Biochemist: A lone tyrosine sits on a helix at this site, among methionines, leucines and many charged residues. The target is a universal stress protein from Oceanospirillaceae, possibly just one domain of it, and the design is a 78-residue minibinder.

Target: MLPTTNHILYASDLGKGSRPAFHRAVAEAIKHDAQITYLHVMEPMNSTSEAMVESYLSQDSMASLRQRGVEGVKVKVENRIKAFIDEELDGVELPKGEPLKQVRTGRPHEVILETAKELNVDMIVMGTRTHSSFGQLLLGSTAQKVLHHSKAPVMVVPL

Starting binder: GLFVDKDGAELDIIIRDDDNTGLIIIILRLWEDDDPEPELEVIYEAKDEKEQEKKFKDALKEVNKEIAKINKKRRKKQ

Structure prediction before any mutation:
């Protein structure tokens, strides 16, 4: 029996220019009559970096900035995901309905792999930027680690 | 982490060590309203903590310029 694709995990950092990867996930979902889960992973900073950031925000023209609590951040991220999905699926009907949304916290590659296992997904779709000033995949280390450890097929879309 | 000012601008700051390159990656994303993607995204690389601090300051300068543009546009709508 050949494998089937029933559930696709799309992982995104909500960065600029991510549309090609999402569009690929949508195309696969239509082709396979599959469900999509849209995953975003919130990345905590270490305490040294956090202290440095806070000292500059308190001294800058942005002194009124306040760090949002974890629940507030999750809500805003969910709203951003919904806005993105609504815009990108305007005029497109998915056979299994609107993508499910997941917002989690941790190291991106670990959370992506954990979520894929928990939801028993058949495919992971993610974007990667392919160049850095040193010829390395600057934001591609997440994709490399996911590829190395995933038991499900991984589709990496150049952005 | 996500930072919100009293005027509603949202700035997401990500700083991570990339063990593939040995570099510190600095990402700032600025959103306006409920837009589906950032108004501004800046990405910097730093080799150590001293360079991290300098690059973060440079990134904040870019963000401040964009916020000023947003504020100017809002005043014109009034």
């Amino acid at each position: 029996m050949l494998p089937t694709t029933n559930h696709i995990l799309y992982a995104s950092d909500l960065g600029k220019g991510s549309r090609p990867a999402f569009h690929r996930a949508v195309a696969e979902a239509i082709k396979h009559d599959a469900q999509i889960t849209y995953l975003h992973v919130m990345e905590p900073m270490n305490s040294t970096s956090e202290a440095m950031v806070e000292s500059y925000l308190s001294q800058d023209s942005m002194a009124s900035l306040r760090q949002r609590g974890v629940e507030g951040v999750k809500v805003k991220v969910e709203n951003r995901i919904k806005a993105f999905i609504d815009e990108e699926l305007d005029g497109v009907e998915l056979p299994k309905g609107e993508p499910l949304k997941q917002v989690r916290t941790g190291r991106p590659h670990e959370v992506i792999l954990e979520t894929a296992k928990e939801l028993n997904v058949d495919m992971i779709v993610m974007g990667t930027r392919t160049h850095s000033s040193f010829g390395q995949l600057l934001l591609g280390s997440t994709a490399q680690k996911v590829l190395h450890h995933s038991k499900a097929p991984v589709m990496v879309v150049p952005l | 982490g996500l930072f919100v000012d009293k005027d509603g601008a949202e700035l997401d700051i990500i700083i991570r060590d990339d063990d593939n390159t040995g570099l510190i990656i600095i990402i700032l994303r600025l959103w306006e309203d409920d837009d589906p993607e950032p108004e501004l995204e800046v990405i910097y690389e730093a080799k150590d903590e001293k360079e991290q601090e300098k690059k973060f300051k440079d990134a904040l300068k870019e963000v401040n310029k964009e916020i000023a543009k947003i504020n100017k546009k809002r005043r014109k709508k009034q």

Structural biologist: All the structures and binding effects we discuss are computed, not measured.

Biochemist: Binder Gly1 only grazes target Met45 and Gln67, and binder Asp35 grazes target Arg80. Is p.Gly1Gln + p.Asp35Gly expected to increase affinity?

Structural biologist: Yes, an increase is expected, and this becomes the current lead. Gln1 packs on target Glu43 and pairs with it backbone to backbone, while Gly35 makes little contact. Binder Leu2 leaves target Arg68, Val73 and Lys76 for Met45, Glu50 and Val53. A better anchored N-terminus may explain the gain, but neither mutation is tested alone.

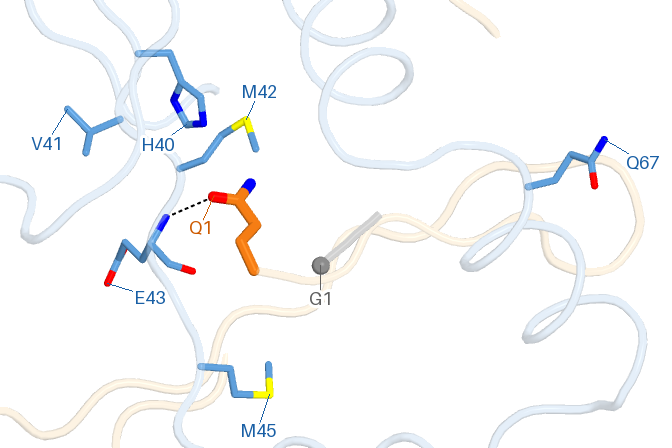
The p.Gly1Gln mutation near target Met42, Glu43 and Met45, with the old side chain gray, the new one orange and target residues blue. In every panel, a dashed line is a polar contact in that particular model; the text goes by what most predictions agree on, which may be fewer bonds.

Biochemist: Binder Trp31 packs on target Leu14 and Arg80, and binder Asp34 forms a salt bridge with target Lys76. Could p.Trp31Tyr + p.Asp34Ser give a tighter hold?

Structural biologist: No, a looser hold is predicted. Tyr31 keeps Arg80 but trades packing on Leu14 for a hydrogen bond to its backbone. Ser34 makes no lasting contact, and the pose shifts. Either the smaller ring or the missing charge could be responsible.

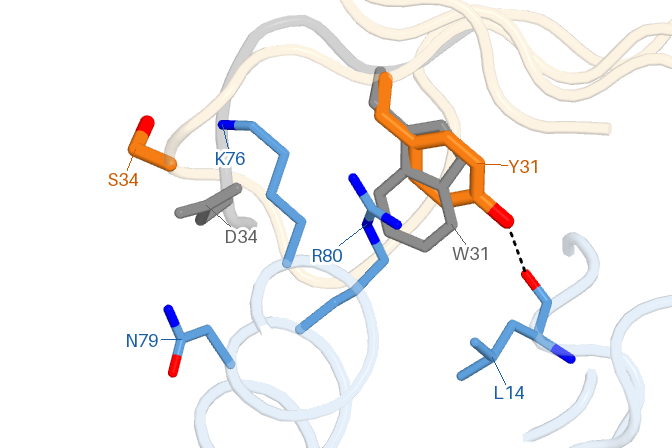
The p.Trp31Tyr + p.Asp34Ser mutations with target Leu14, Lys76 and Arg80.

Biochemist: Binder Glu45 hydrogen-bonds to target His131. Binder Glu53 does so to target Tyr56, and lies against it and Met52. Is p.Glu45Leu + p.Glu53Met worth synthesizing for tighter binding?

Structural biologist: No, it probably binds much worse in the model. Leu45 loses contact, Met53 keeps only Met52, and the binder moves. Greasy side chains cannot replace those hydrogen bonds, which may be the cost.

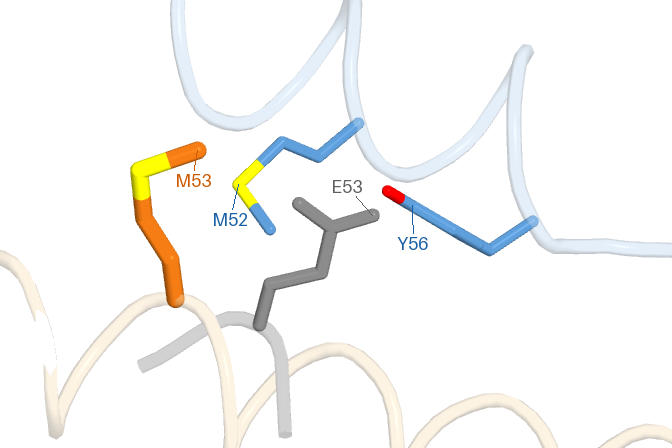
The p.Glu53Met mutation with target Met52 and Tyr56.

Biochemist: Binder Glu49 just brushes target Thr48. Should we expect p.Glu49Leu to raise affinity?

Structural biologist: No, little change is expected, so the current lead stays. Leu49 brushes Thr48 too, and seems too peripheral to bury useful surface.

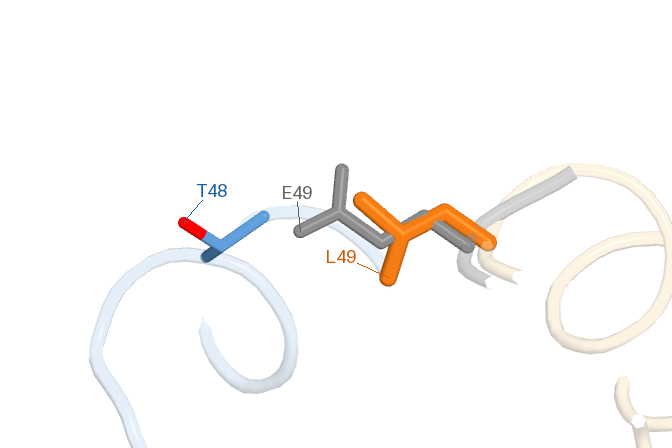
The p.Glu49Leu mutation beside target Thr48.

Biochemist: Binder Val4 rests on target Leu57 and Leu65. Could p.Val4Asn tighten the grip?

Structural biologist: No, the predicted grip is far looser. The pose changes, with Asn4 pairing with the backbone of target Arg66 and binder Gln1 losing target Glu43. A polar amide is probably a poor partner for those leucines.

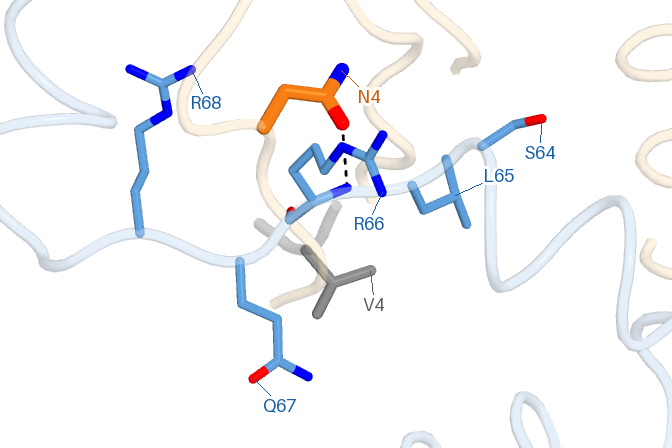
The p.Val4Asn mutation near target Leu65 and Arg66, with the old binder laid onto the new pose.

Biochemist: Binder Glu39 makes a backbone hydrogen bond to target Lys16, while binder Lys61 has no stable contact. Is p.Glu39Asp + p.Lys61Ala worth making?

Structural biologist: Probably not, as predicted binding looks unchanged. Asp39 keeps the bond, which should depend little on side-chain length, and Ala61 stays out of contact.

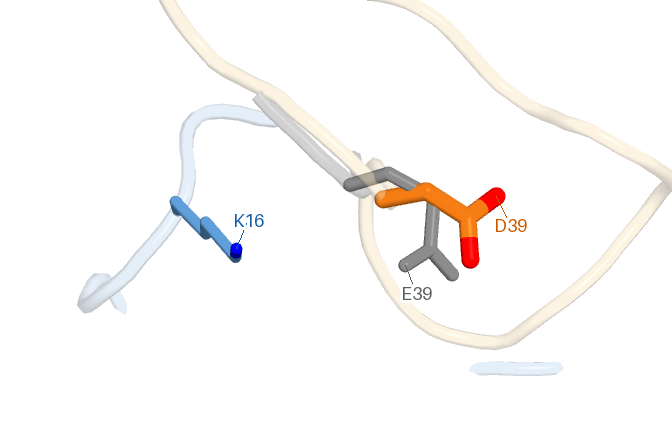
The p.Glu39Asp mutation beside target Lys16.

Biochemist: Binder Glu41 packs on target Gly15 and Lys16, hydrogen-bonds to the Lys16 backbone and pairs with Arg129. Is p.Glu41Ser expected to improve affinity?

Structural biologist: No, a large decrease is expected. Ser41 hardly reaches that loop, and both the hydrogen bond and the salt bridge go. The site seems to need glutamate's reach and charge.

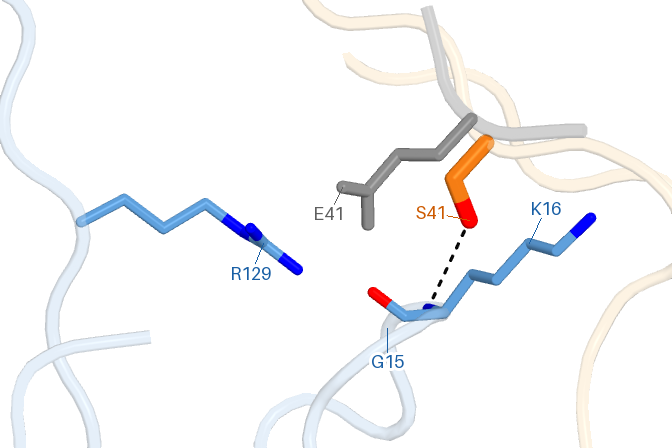
The p.Glu41Ser mutation with target Gly15, Lys16 and Arg129.

Biochemist: Binder Asp17 skims target Asn46, and binder Pro38 packs on target Lys16. Could p.Asp17Asn + p.Pro38Ser strengthen the hold?

Structural biologist: No, the modelled hold is much weaker. Asn17 loses contact, Ser38 only skims Lys16, and binder Glu39 loses its backbone bond. Proline's rigid ring may keep this loop in shape, though the pair leaves the cause uncertain.

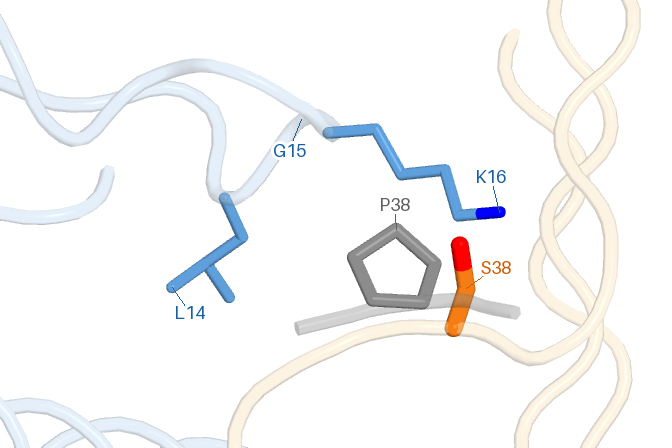
The p.Pro38Ser mutation with target Leu14, Gly15 and Lys16.

Biochemist: Back to binder Trp31, against target Leu14 and Arg80. Would p.Trp31Gln be worth synthesizing?

Structural biologist: No, it is predicted to bind far worse. Gln31 packs on Arg80 and hydrogen-bonds to it but loses Leu14, and binder Asp12 loses its salt bridge to Arg80. A polar contact apparently cannot replace the broad indole surface.

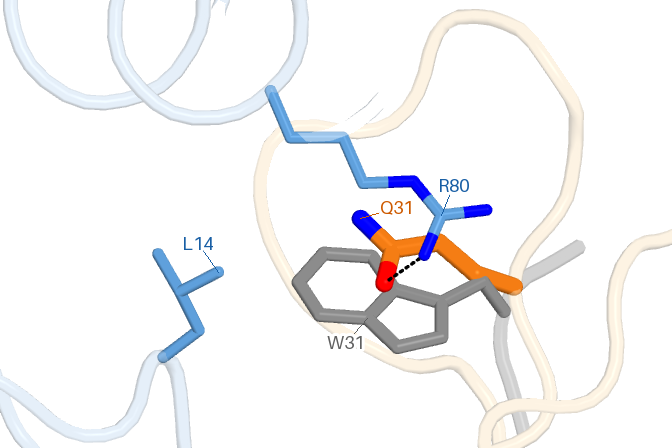
The p.Trp31Gln mutation with target Leu14 and Arg80.

Biochemist: Binder Glu41 engages target Gly15, Lys16 and Arg129, and binder Leu60 packs on target Tyr56. Is higher affinity expected from p.Glu41Arg + p.Leu60Ile?

Structural biologist: No, much lower affinity is expected. Arg41 keeps only Gly15, and Ile60 comes off Tyr56. Positive charge probably suits this basic patch poorly, consistent with the serine result, but Ile60 may contribute.

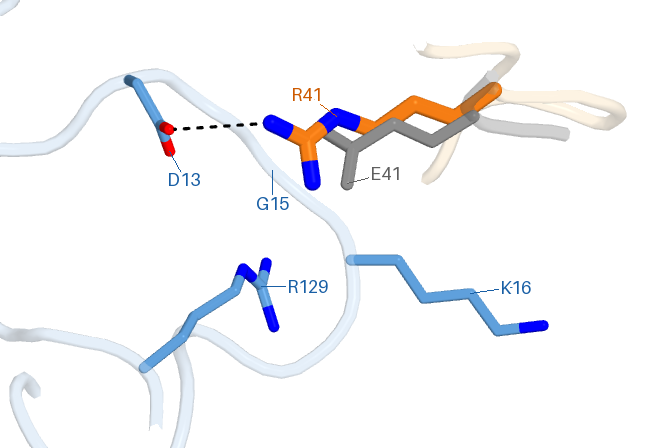
The p.Glu41Arg mutation with target Gly15, Lys16 and Arg129.

Biochemist: Binder Asp12 pairs with target Arg80, and binder Ile15 packs on target Met45 and Ser49. Could p.Asp12Pro + p.Ile15Leu hold on more tightly?

Structural biologist: No, a far looser hold is predicted. The model finds no reliable arrangement, so there are no new contacts to trust. Proline removes a charge and a backbone NH, and may disrupt the strand, but leucine's share is unknown.

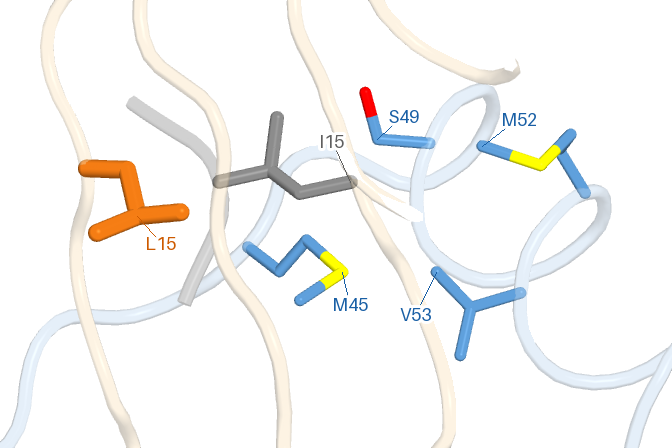
The p.Ile15Leu mutation near target Met45 and Ser49, with the variant laid onto the earlier design's pose.

Biochemist: Binder Glu37 forms a salt bridge with target Arg19, and binder Glu39 has its backbone bond to target Lys16. Does p.Glu37Asp + p.Glu39Gln merit synthesis?

Structural biologist: Probably not, since computed binding is about the same. Both interactions survive, though Asp37 sits near the like charge of target Glu87. Position 39 again appears to work through its backbone.

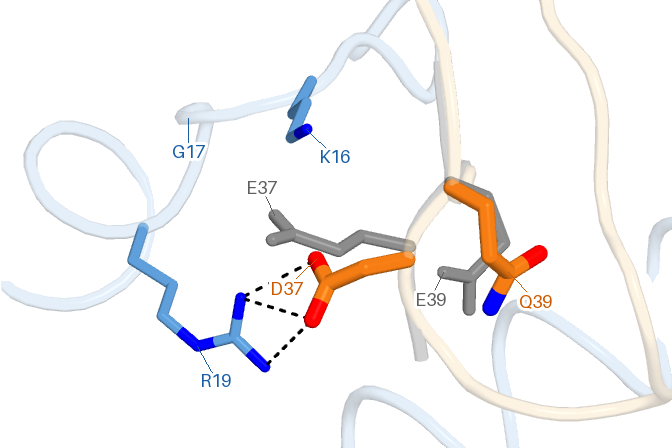
The p.Glu37Asp + p.Glu39Gln mutations with target Lys16, Gly17 and Arg19.

Biochemist: Take binder Ile15 alone, on target Met45 and Ser49. Is p.Ile15Val expected to increase affinity?

Structural biologist: No real change is expected. Val15 packs on the same residues, so isoleucine's extra carbon seems dispensable.

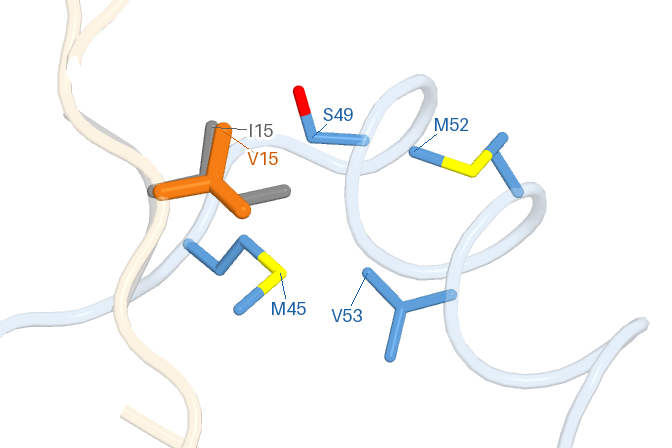
The p.Ile15Val mutation with target Met45, Ser49, Met52 and Val53.

Biochemist: Binder Arg16 pairs with target Glu43. Binder Arg29 pairs with target Asp13, hydrogen-bonds to its backbone and packs on Gly15, but lies near positive Arg129. Could p.Arg16Glu + p.Arg29Leu give a firmer grip?

Structural biologist: No, the predicted grip is much looser. The binder shifts, Glu16 hydrogen-bonds to target Ser141 and Thr142, and Leu29 keeps only Gly15. Those new bonds apparently do not repay the lost salt bridges.

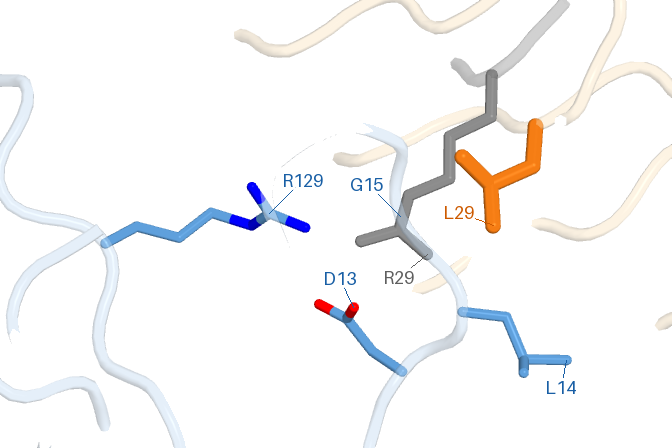
The p.Arg29Leu mutation with target Asp13, Gly15 and Arg129.

Biochemist: Binder Pro38 sits against target Lys16. Is p.Pro38Tyr worth making?

Structural biologist: No, predicted binding is far worse, and no trustworthy pose emerges. Contacts therefore cannot explain it, but both tyrosine and serine give up proline's constraint on the loop.

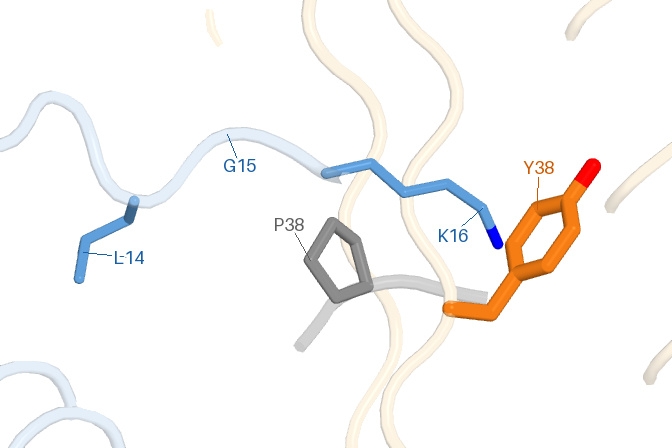
The p.Pro38Tyr mutation near target Gly15 and Lys16, with the variant laid onto the earlier design's pose.

Biochemist: Binder Arg29 engages target Asp13 and Gly15, close to Arg129. Is p.Arg29Leu by itself expected to raise affinity?

Structural biologist: No, a decrease is expected, though smaller than with p.Arg16Glu included. Leu29 only grazes target Asp13, Leu14 and Gly15. Pairing with Asp13 seems to outweigh any repulsion from Arg129.

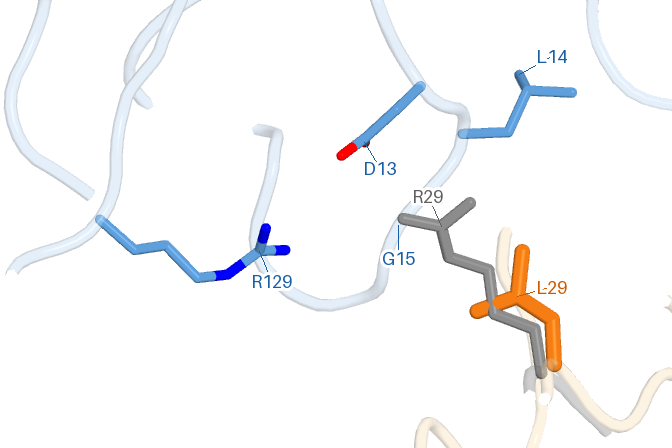
The p.Arg29Leu mutation with target Asp13, Leu14, Gly15 and Arg129.

Biochemist: Binder Trp31 spans target Leu14 and Arg80. Could p.Trp31Val tighten the hold?

Structural biologist: No, the modelled hold is looser. Val31 reaches only Arg80. Tyrosine, glutamine and valine all lose the packing on Leu14, suggesting that size matters as well as hydrophobicity.

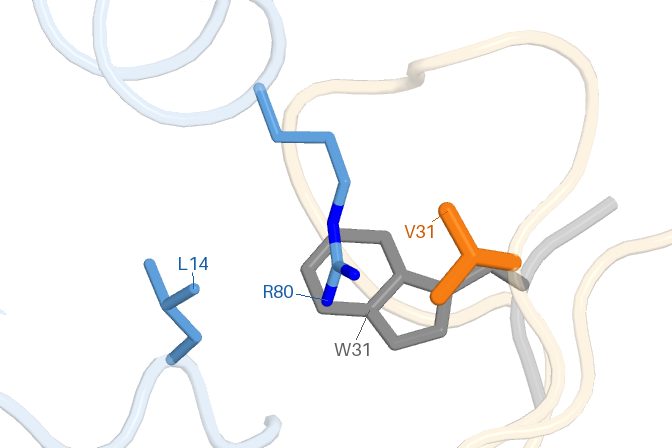
The p.Trp31Val mutation with target Leu14 and Arg80.

Biochemist: In the current lead, binder Phe3 packs on target Val73 and Arg80. Is p.Phe3Leu worth synthesizing?

Structural biologist: Yes, the prediction says it is likely worth it, and it becomes the current lead. Leu3 keeps Val73 and adds a backbone hydrogen bond to target Arg68. Binder Asp34 gains a salt bridge to Arg80 and Gln1 packs on target Met42, although binder Asp5 and Glu10 lose salt bridges to Arg68 and Arg80, respectively. The smaller side chain may let the strand settle better.

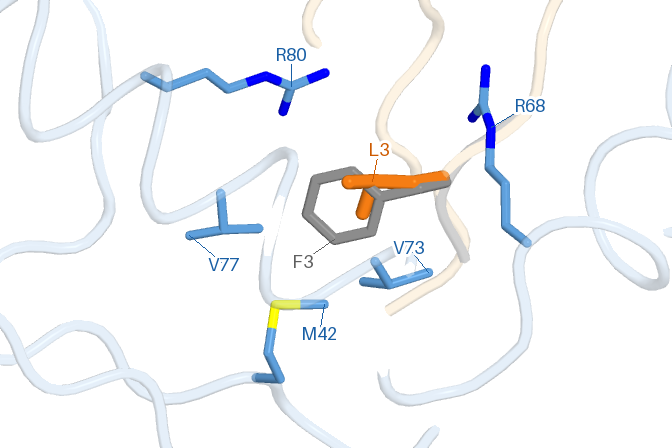
The p.Phe3Leu mutation with target Met42, Arg68, Val73 and Arg80.

Biochemist: Which design comes out best overall?

Structural biologist: The one carrying p.Gly1Gln + p.Phe3Leu + p.Asp35Gly. Its predicted binding is far better than the starting design's, and its interface is modelled with confidence.

Final binder: QLLVDKDGAELDIIIRDDDNTGLIIIILRLWEDDGPEPELEVIYEAKDEKEQEKKFKDALKEVNKEIAKINKKRRKKQ

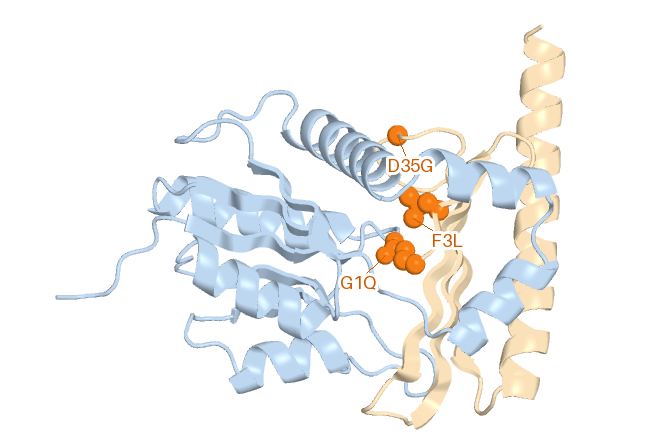
The whole final complex, with the target pale blue, the binder pale orange and side chains that differ from the start as orange spheres.

Biochemist: So what does this target want from a binder?

Structural biologist: The predictions favor an N-terminus tied to the backbone of target Glu43, with aliphatic side chains at binder positions 2 to 4 against target Val53, Leu57, Leu65 and Val73. At target residues 13 to 16, they favor binder Arg29 for its charge, Trp31 for its broad ring, Pro38 for its shape and Glu41 for its long acidic side chain.

With less certainty, because the evidence comes from paired mutations, they favor keeping binder Arg16 opposite target Glu43, binder Asp12 and Asp34 by target Arg80, and binder Glu53 and Leu60 on target Tyr56. Binder position 15 accepts valine, while 39 and 49 tolerate the replacements tried.

They argue against a polar residue at binder position 4, a smaller one at 31, removing the charge at 29 or 41, and replacing Pro38.